The target is a response regulator receiver domain-containing protein from Pseudoxanthomonas.

Target sequence: MTDARRLLLIDDEVDLLDILSDAFEIAGFEVVTAIDGQKAMACLHDGTHFDVVISDVAMPGNISGIDVAREAAALYPDARVILASGHPRAELPPLPDRVRYLPKPYRVTQLLQTINAAD

Starting minibinder sequence: GLRFLKKFQVNGYTVAVYRSKETGNLWLLIIRGRNPFIAVIDKDTGEPSEEERELFTPEEWEVVQKAIKRLQ

Structure prediction before any mutation:
């Protein structure tokens, strides 16, 4: 049906979501955005298949990016799941096995490289 | 959110310019082929932050500087 990989992008910074969504569409993805963990969980459970899930770790509310990453990894065993954080990895709780960490600040190129990296 | 302002070419890159409704900063989406990159221009200084500047390659930095000059 579609040739494009489908990407869920989660971050509470609306400006960043807007421009990254455009950047990823240019790079060939079909992009869905979520401004918080609750919206992200709804997206994960609405029947849409995602090939890539990218979340900020720290977001307002009760559902963190780590919670989202765990759910995404469980629902989509073949999906690339990436957590972006301004905190060093050593300061984060243990990450799920298949989840990739990316430090902030990052470039769009770094994010694309992380998406495409071999396991 | 971002409001689109204009689009132009620099060194073979397409530069799409947006303004943040919340901060007033300019956001540049800069495209050549399938490798877009982003620059945020502080409305008060007219330049990217020092932290952001360190992320650009020399080629990317030249494009950003030319784009800023074009916007003046």

All structures and binding effects here are computed rather than measured, so they may be mistaken.

Q: Predict the consequence of the binder changes G1S/L2H for target engagement.

A: Probably much weaker engagement. In the starting design, G1 makes a backbone hydrogen bond to target D15. L2, on the first strand, lies against target D15, D18 and I19 and makes a backbone hydrogen bond to D18. The variant cannot be placed reliably on the target, so its contacts are unknown, and neither change can be blamed alone. The starting design remains the template, the best design so far, on which each variant is built and against which it is judged.

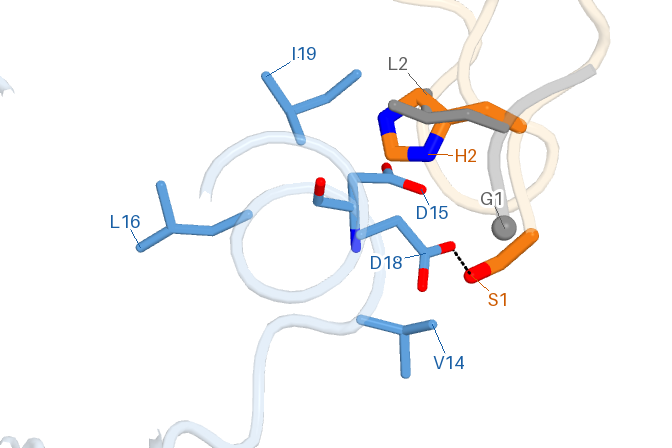
G1S/L2H beside target V14, D15, L16, D18 and I19, with old side chains in gray, new ones in orange and target residues in blue. Dashes in these pictures mark polar contacts in a single prediction; only those that persist from model to model count as bonds in the text.

Q: Going by the predictions, is the L55N variant worth synthesizing if my goal is tighter binding?

A: Probably not; predicted binding looks unchanged. L55, in the binder's first helix, rests against target P105 and R107. Asparagine gives up P105 but keeps both the packing and the backbone hydrogen bond with R107, which may be why a polar side chain is tolerated. The template keeps leucine.

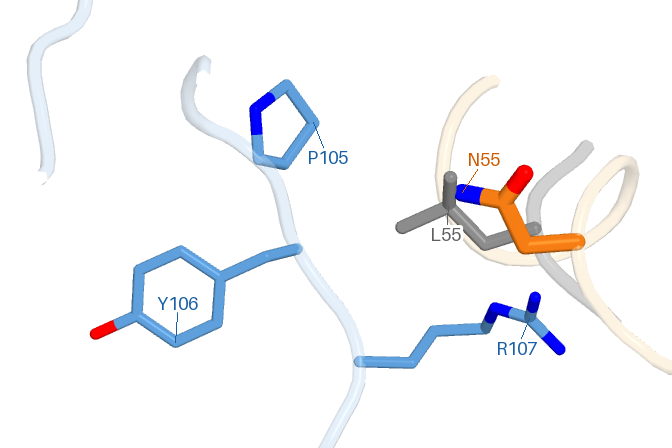
L55N with target P105, Y106 and R107.

Q: Is predicted binding to the target preserved in the N35Y variant?

A: Yes, essentially preserved. N35, on the binder's fourth strand, has no lasting contact with the target, and tyrosine only grazes target L112. The ring presumably buries too little surface to matter, and the change is not kept.

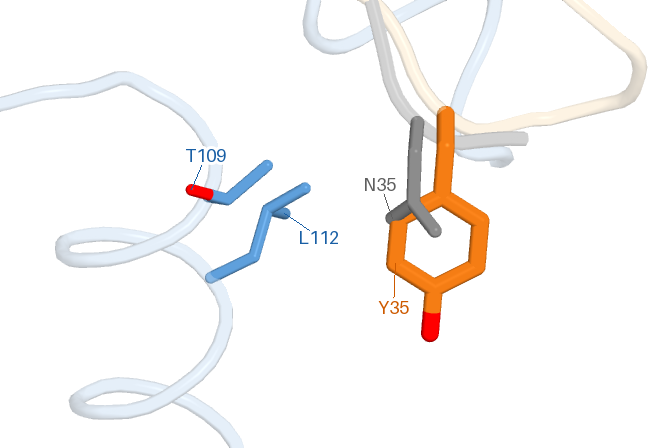
N35Y with target T109 and L112.

Q: Which direction does the predicted affinity for the target move with I31Y?

A: Upward. On the binder's third strand, both isoleucine and tyrosine lie against I26 in a target helix. The partner is the same, so the contacts alone do not explain the gain, though a broad aromatic ring may cover this hydrophobic side chain better. I31Y joins the template.

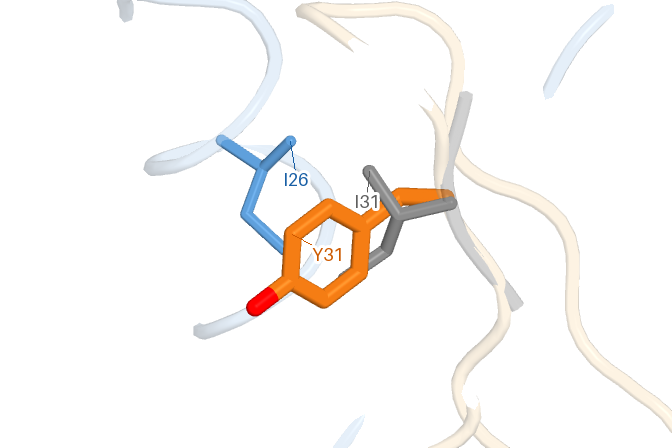
I31Y beside target I26.

Q: Briefly: R34K and binding?

A: No predicted effect. R34, in a binder loop, touches target A27 and hydrogen bonds to its backbone. Lysine keeps the contact and the positive charge but drops the hydrogen bond, which suggests that this bond contributes little. The template keeps arginine.

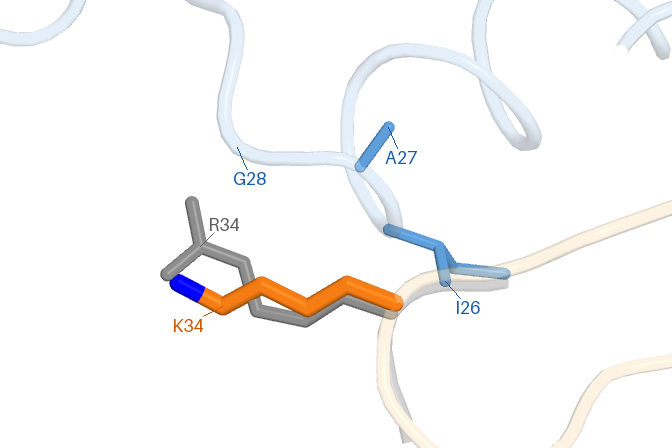
R34K with target I26, A27 and G28.

Q: Predict the consequence of F37I/D42Y for target engagement.

A: Probably stronger engagement. Both positions are on the binder's fourth strand. F37 only brushes target V108, whereas I37 sits against T109 and forms backbone-to-backbone hydrogen bonds with V108 and T109. Nearby, binder P36 gains target V108 and L112 and binder A39 gains I19, while binder L29 leaves D22 and I26 and P36 also leaves I26.

Isoleucine branches at its beta carbon and favors an extended backbone, which may help the strand meet the target. Position 42 has no stable target contact before or after, so F37I is the likelier cause, although it is not tested alone. Both changes enter the template.

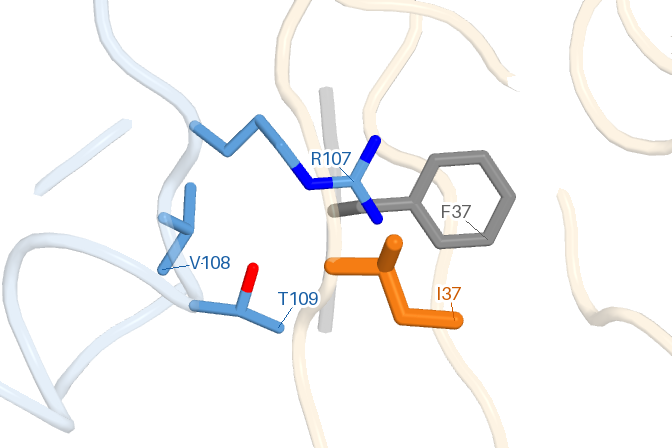
F37I with target R107, V108 and T109.

Q: Is the A16K/I37L variant worth synthesizing for tighter predicted binding?

A: No, it is predicted to bind worse. K16, on the binder's second strand, makes a salt bridge with target D22 where alanine had no regular partner. L37, however, loses the backbone bonds to target V108 and T109 and the packing against T109. Binder P36 and A39 also lose contacts, while L29 and R34 pick some up. The loosened fourth strand plausibly outweighs the salt bridge, but this variant cannot separate the two changes. Neither is kept.

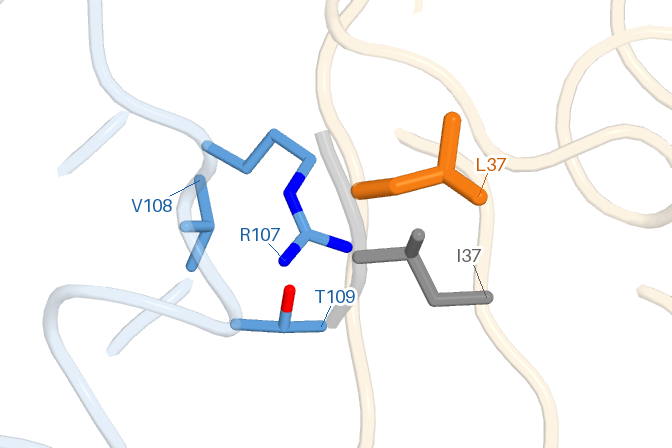
I37L with target R107, V108 and T109.

Q: Is predicted binding preserved when R34K is made on the current template?

A: Yes, it is about the same. The binder's loop arginine now only skims target E25, I26, A27 and G28, and lysine skims I26 and A27. With such light contact, either basic residue seems to serve. R34 stays.

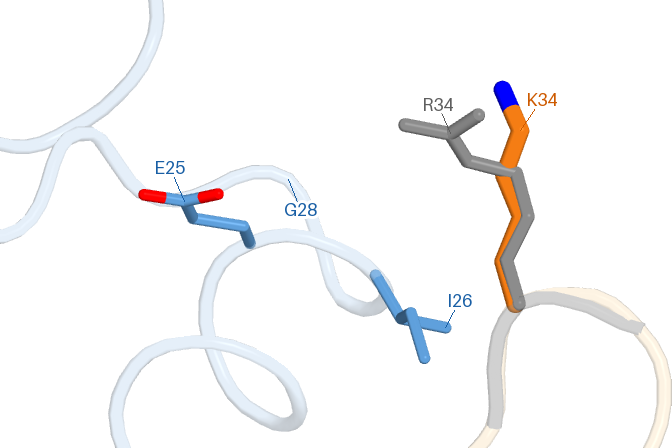
R34K with target E25, I26 and G28.

Q: Which direction does the modelled affinity move with E51K?

A: Nowhere; it stays roughly put. E51, in the binder's first helix, leans on target P105, which lysine hardly reaches. Proline is uncharged, so reversing the charge breaks no salt bridge with it, and the lost packing appears minor. The template is unchanged.

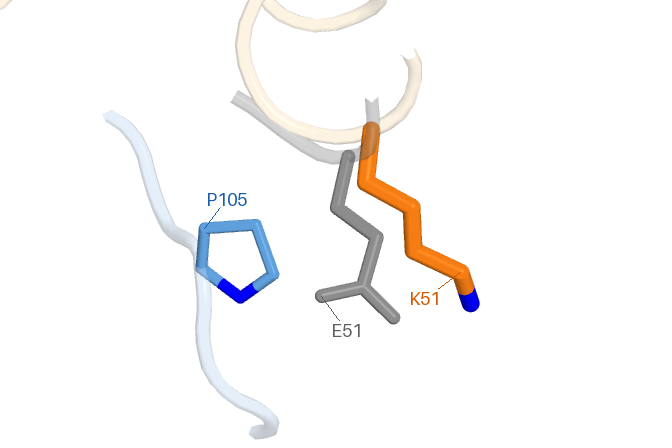
E51K beside target P105.

Q: Briefly: E52I and binding?

A: No effect is expected. E52, also in the binder's first helix, makes no consistent target contact, and isoleucine just reaches target P105. A hydrophobic side chain probably earns little unless it is buried. E52 stays.

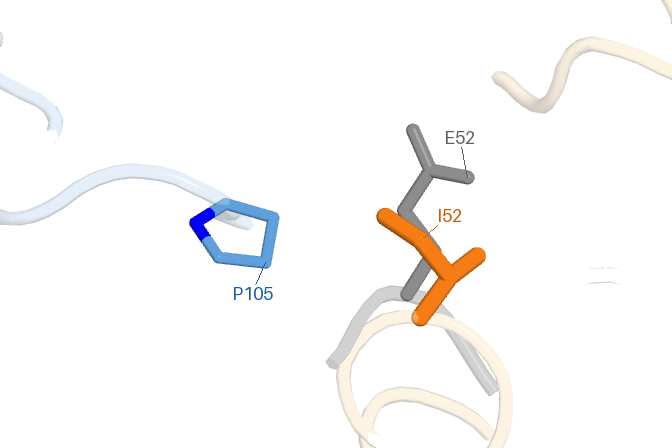
E52I beside target P105.

Q: Predict the consequence of L28F/F56W for target engagement.

A: Probably no change in engagement. Position 28, on the binder's third strand, has only glancing contact with target I19 before and after. The same holds for binder loop position 56 and target R107. Binder L29 regains target D22, but the larger side chains find no firm contact of their own. Neither change is adopted.

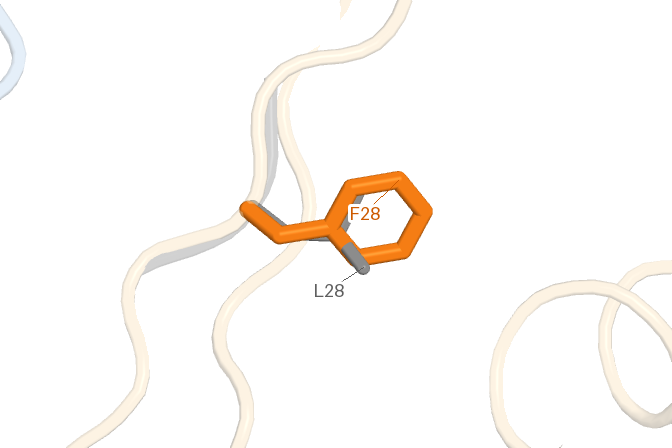
L28F, with no target residue near enough to be drawn.

Q: If I want tighter binding, do the predictions make I37L/E52I worth synthesizing?

A: No, it is expected to bind worse. I52 has no persistent target contact here. L37 again loses the backbone bonds to target V108 and T109 and merely brushes R107. Binder P36 leaves target A27 and L112 and binder A39 leaves I19, while binder L29 and R34 gain contacts.

Since E52I alone is neutral on this template, the loss points to I37L. Leucine is the same size as isoleucine but branches farther from the backbone, so shape seems to matter here beyond hydrophobicity. The template stands.

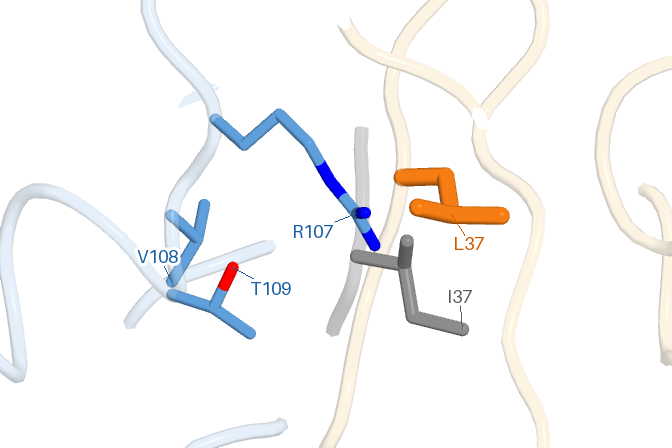
I37L near target R107, V108 and T109.

Q: Is predicted binding to the target preserved in the S20E variant?

A: No, it is sharply reduced. S20, on the binder's second strand, hydrogen bonds to target D15. Glutamate replaces that small donor with a longer, negative side chain close to target E13 and D15, which probably repel it. The disturbance spreads: binder L2 leaves target D18 and shifts its backbone bond to D15, and binder Y18 loses its hydrogen bond to target D22. New contacts from binder R34 and P36 do not compensate. Serine stays.

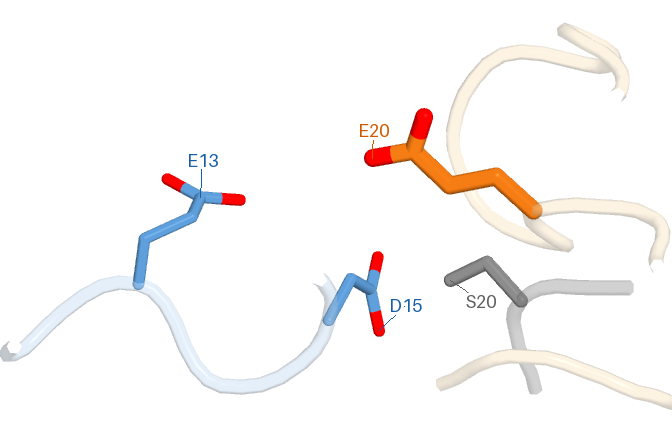
S20E with target E13 and D15.

Q: Which direction does the computed affinity move with L55A?

A: Downward. In this template, binder L55 nestles against target loop residues P105, Y106 and R107. Alanine retains the backbone hydrogen bond to R107 but none of the packing, and binder I37 loses its backbone bond with target V108. Asparagine, tolerated on the starting template, still lay against R107, so the position seems to need a side chain long enough to reach the loop. L55 stays.

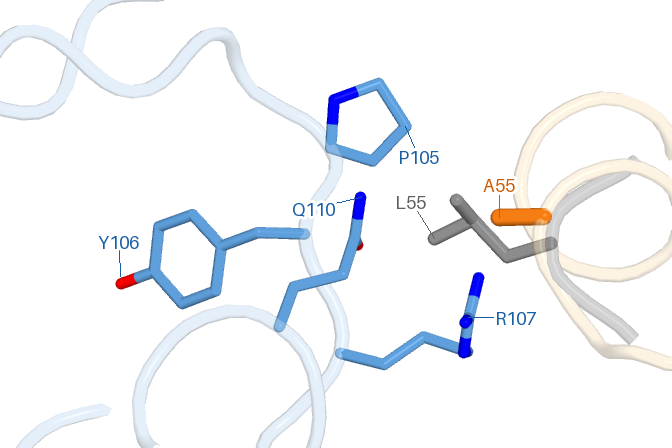
L55A with target P105, Y106, R107 and Q110.

Q: Briefly: L2K and binding?

A: It is predicted to impair binding. On the binder's first strand, lysine lies along target D18 and D22 and forms a salt bridge with D22. It gives up leucine's contacts with target D15 and I19 and the backbone bond to D18. Binder G1 moves its bond from target D15 to D18, and binder E22 comes close to target V14 and the like-charged D18. Covering hydrophobic I19 and holding the terminus in place appear to be worth more than the charge pair. The change is dropped.

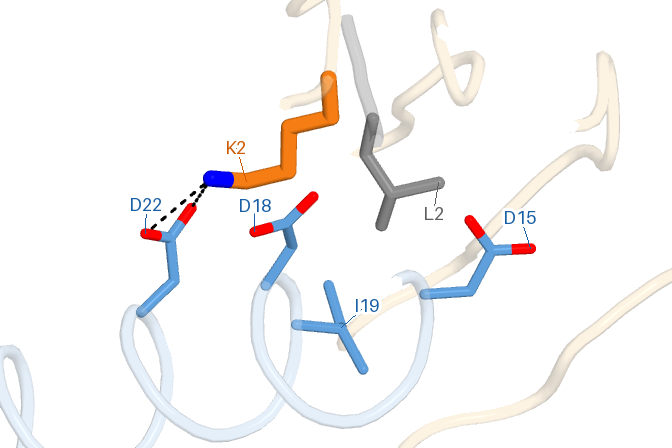
L2K with target D15, D18, I19 and D22.

Q: Predict the consequence of I38V/L55P for target engagement.

A: Probably far weaker engagement. On the binder's fourth strand, valine loses the faint contact I38 has with target R107 and V108. P55 keeps the backbone bond to target R107 but no longer lies against P105, Y106 or R107, and binder I37 loses its backbone bonds with target V108 and T109. Proline may distort the first helix as well as removing packing, though I38V could share the blame. Neither change is kept.

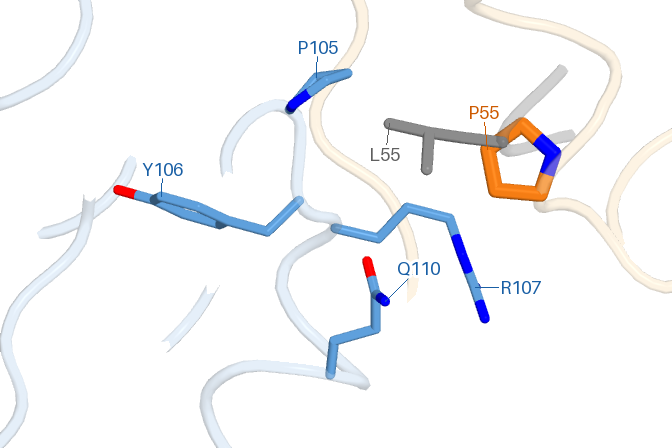
L55P with target P105, Y106, R107 and Q110.

The best design overall carries I31Y/F37I/D42Y. It is predicted to bind far better than the starting design, and its interface is modelled with confidence.

Final sequence: GLRFLKKFQVNGYTVAVYRSKETGNLWLLIYRGRNPIIAVIYKDTGEPSEEERELFTPEEWEVVQKAIKRLQ

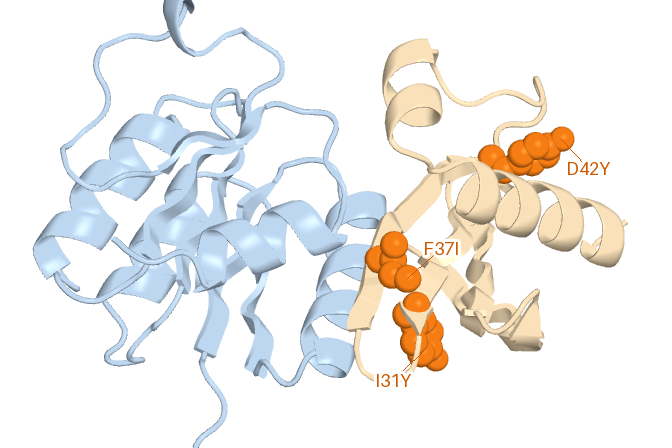
The whole final complex, with the target in pale blue, the binder in pale orange and the I31Y/F37I/D42Y side chains as orange spheres.

Against this target, the predictions favor a binder that lays hydrophobic side chains over the helical face formed by target L16, I19, A23 and I26. Binder L2, Y18, W27, L29 and A39 gather around I19, and tyrosine is preferred to isoleucine at binder position 31, over I26. The target's acidic D15, D18 and D22 are met by hydrogen bonds from the binder's N-terminal backbone, Y18 and a small, neutral S20.

On the other side of the site, they favor beta-branched isoleucine at binder position 37, with its backbone bonded to target V108 and T109 and its neighbor P36 tucked against target A23, A27, V108 and L112. Binder position 55 needs enough side chain to lie against the target loop at R107, which also forms a salt bridge with binder E60.

The predictions argue against glutamate at binder position 20, leucine at 37, alanine at 55, and the pairs G1S/L2H and I38V/L55P. They also discourage trading existing packing for a salt bridge to target D22, as L2K does. The changes tried at the peripheral binder positions 28, 34, 35, 51, 52 and 56 offer no expected gain.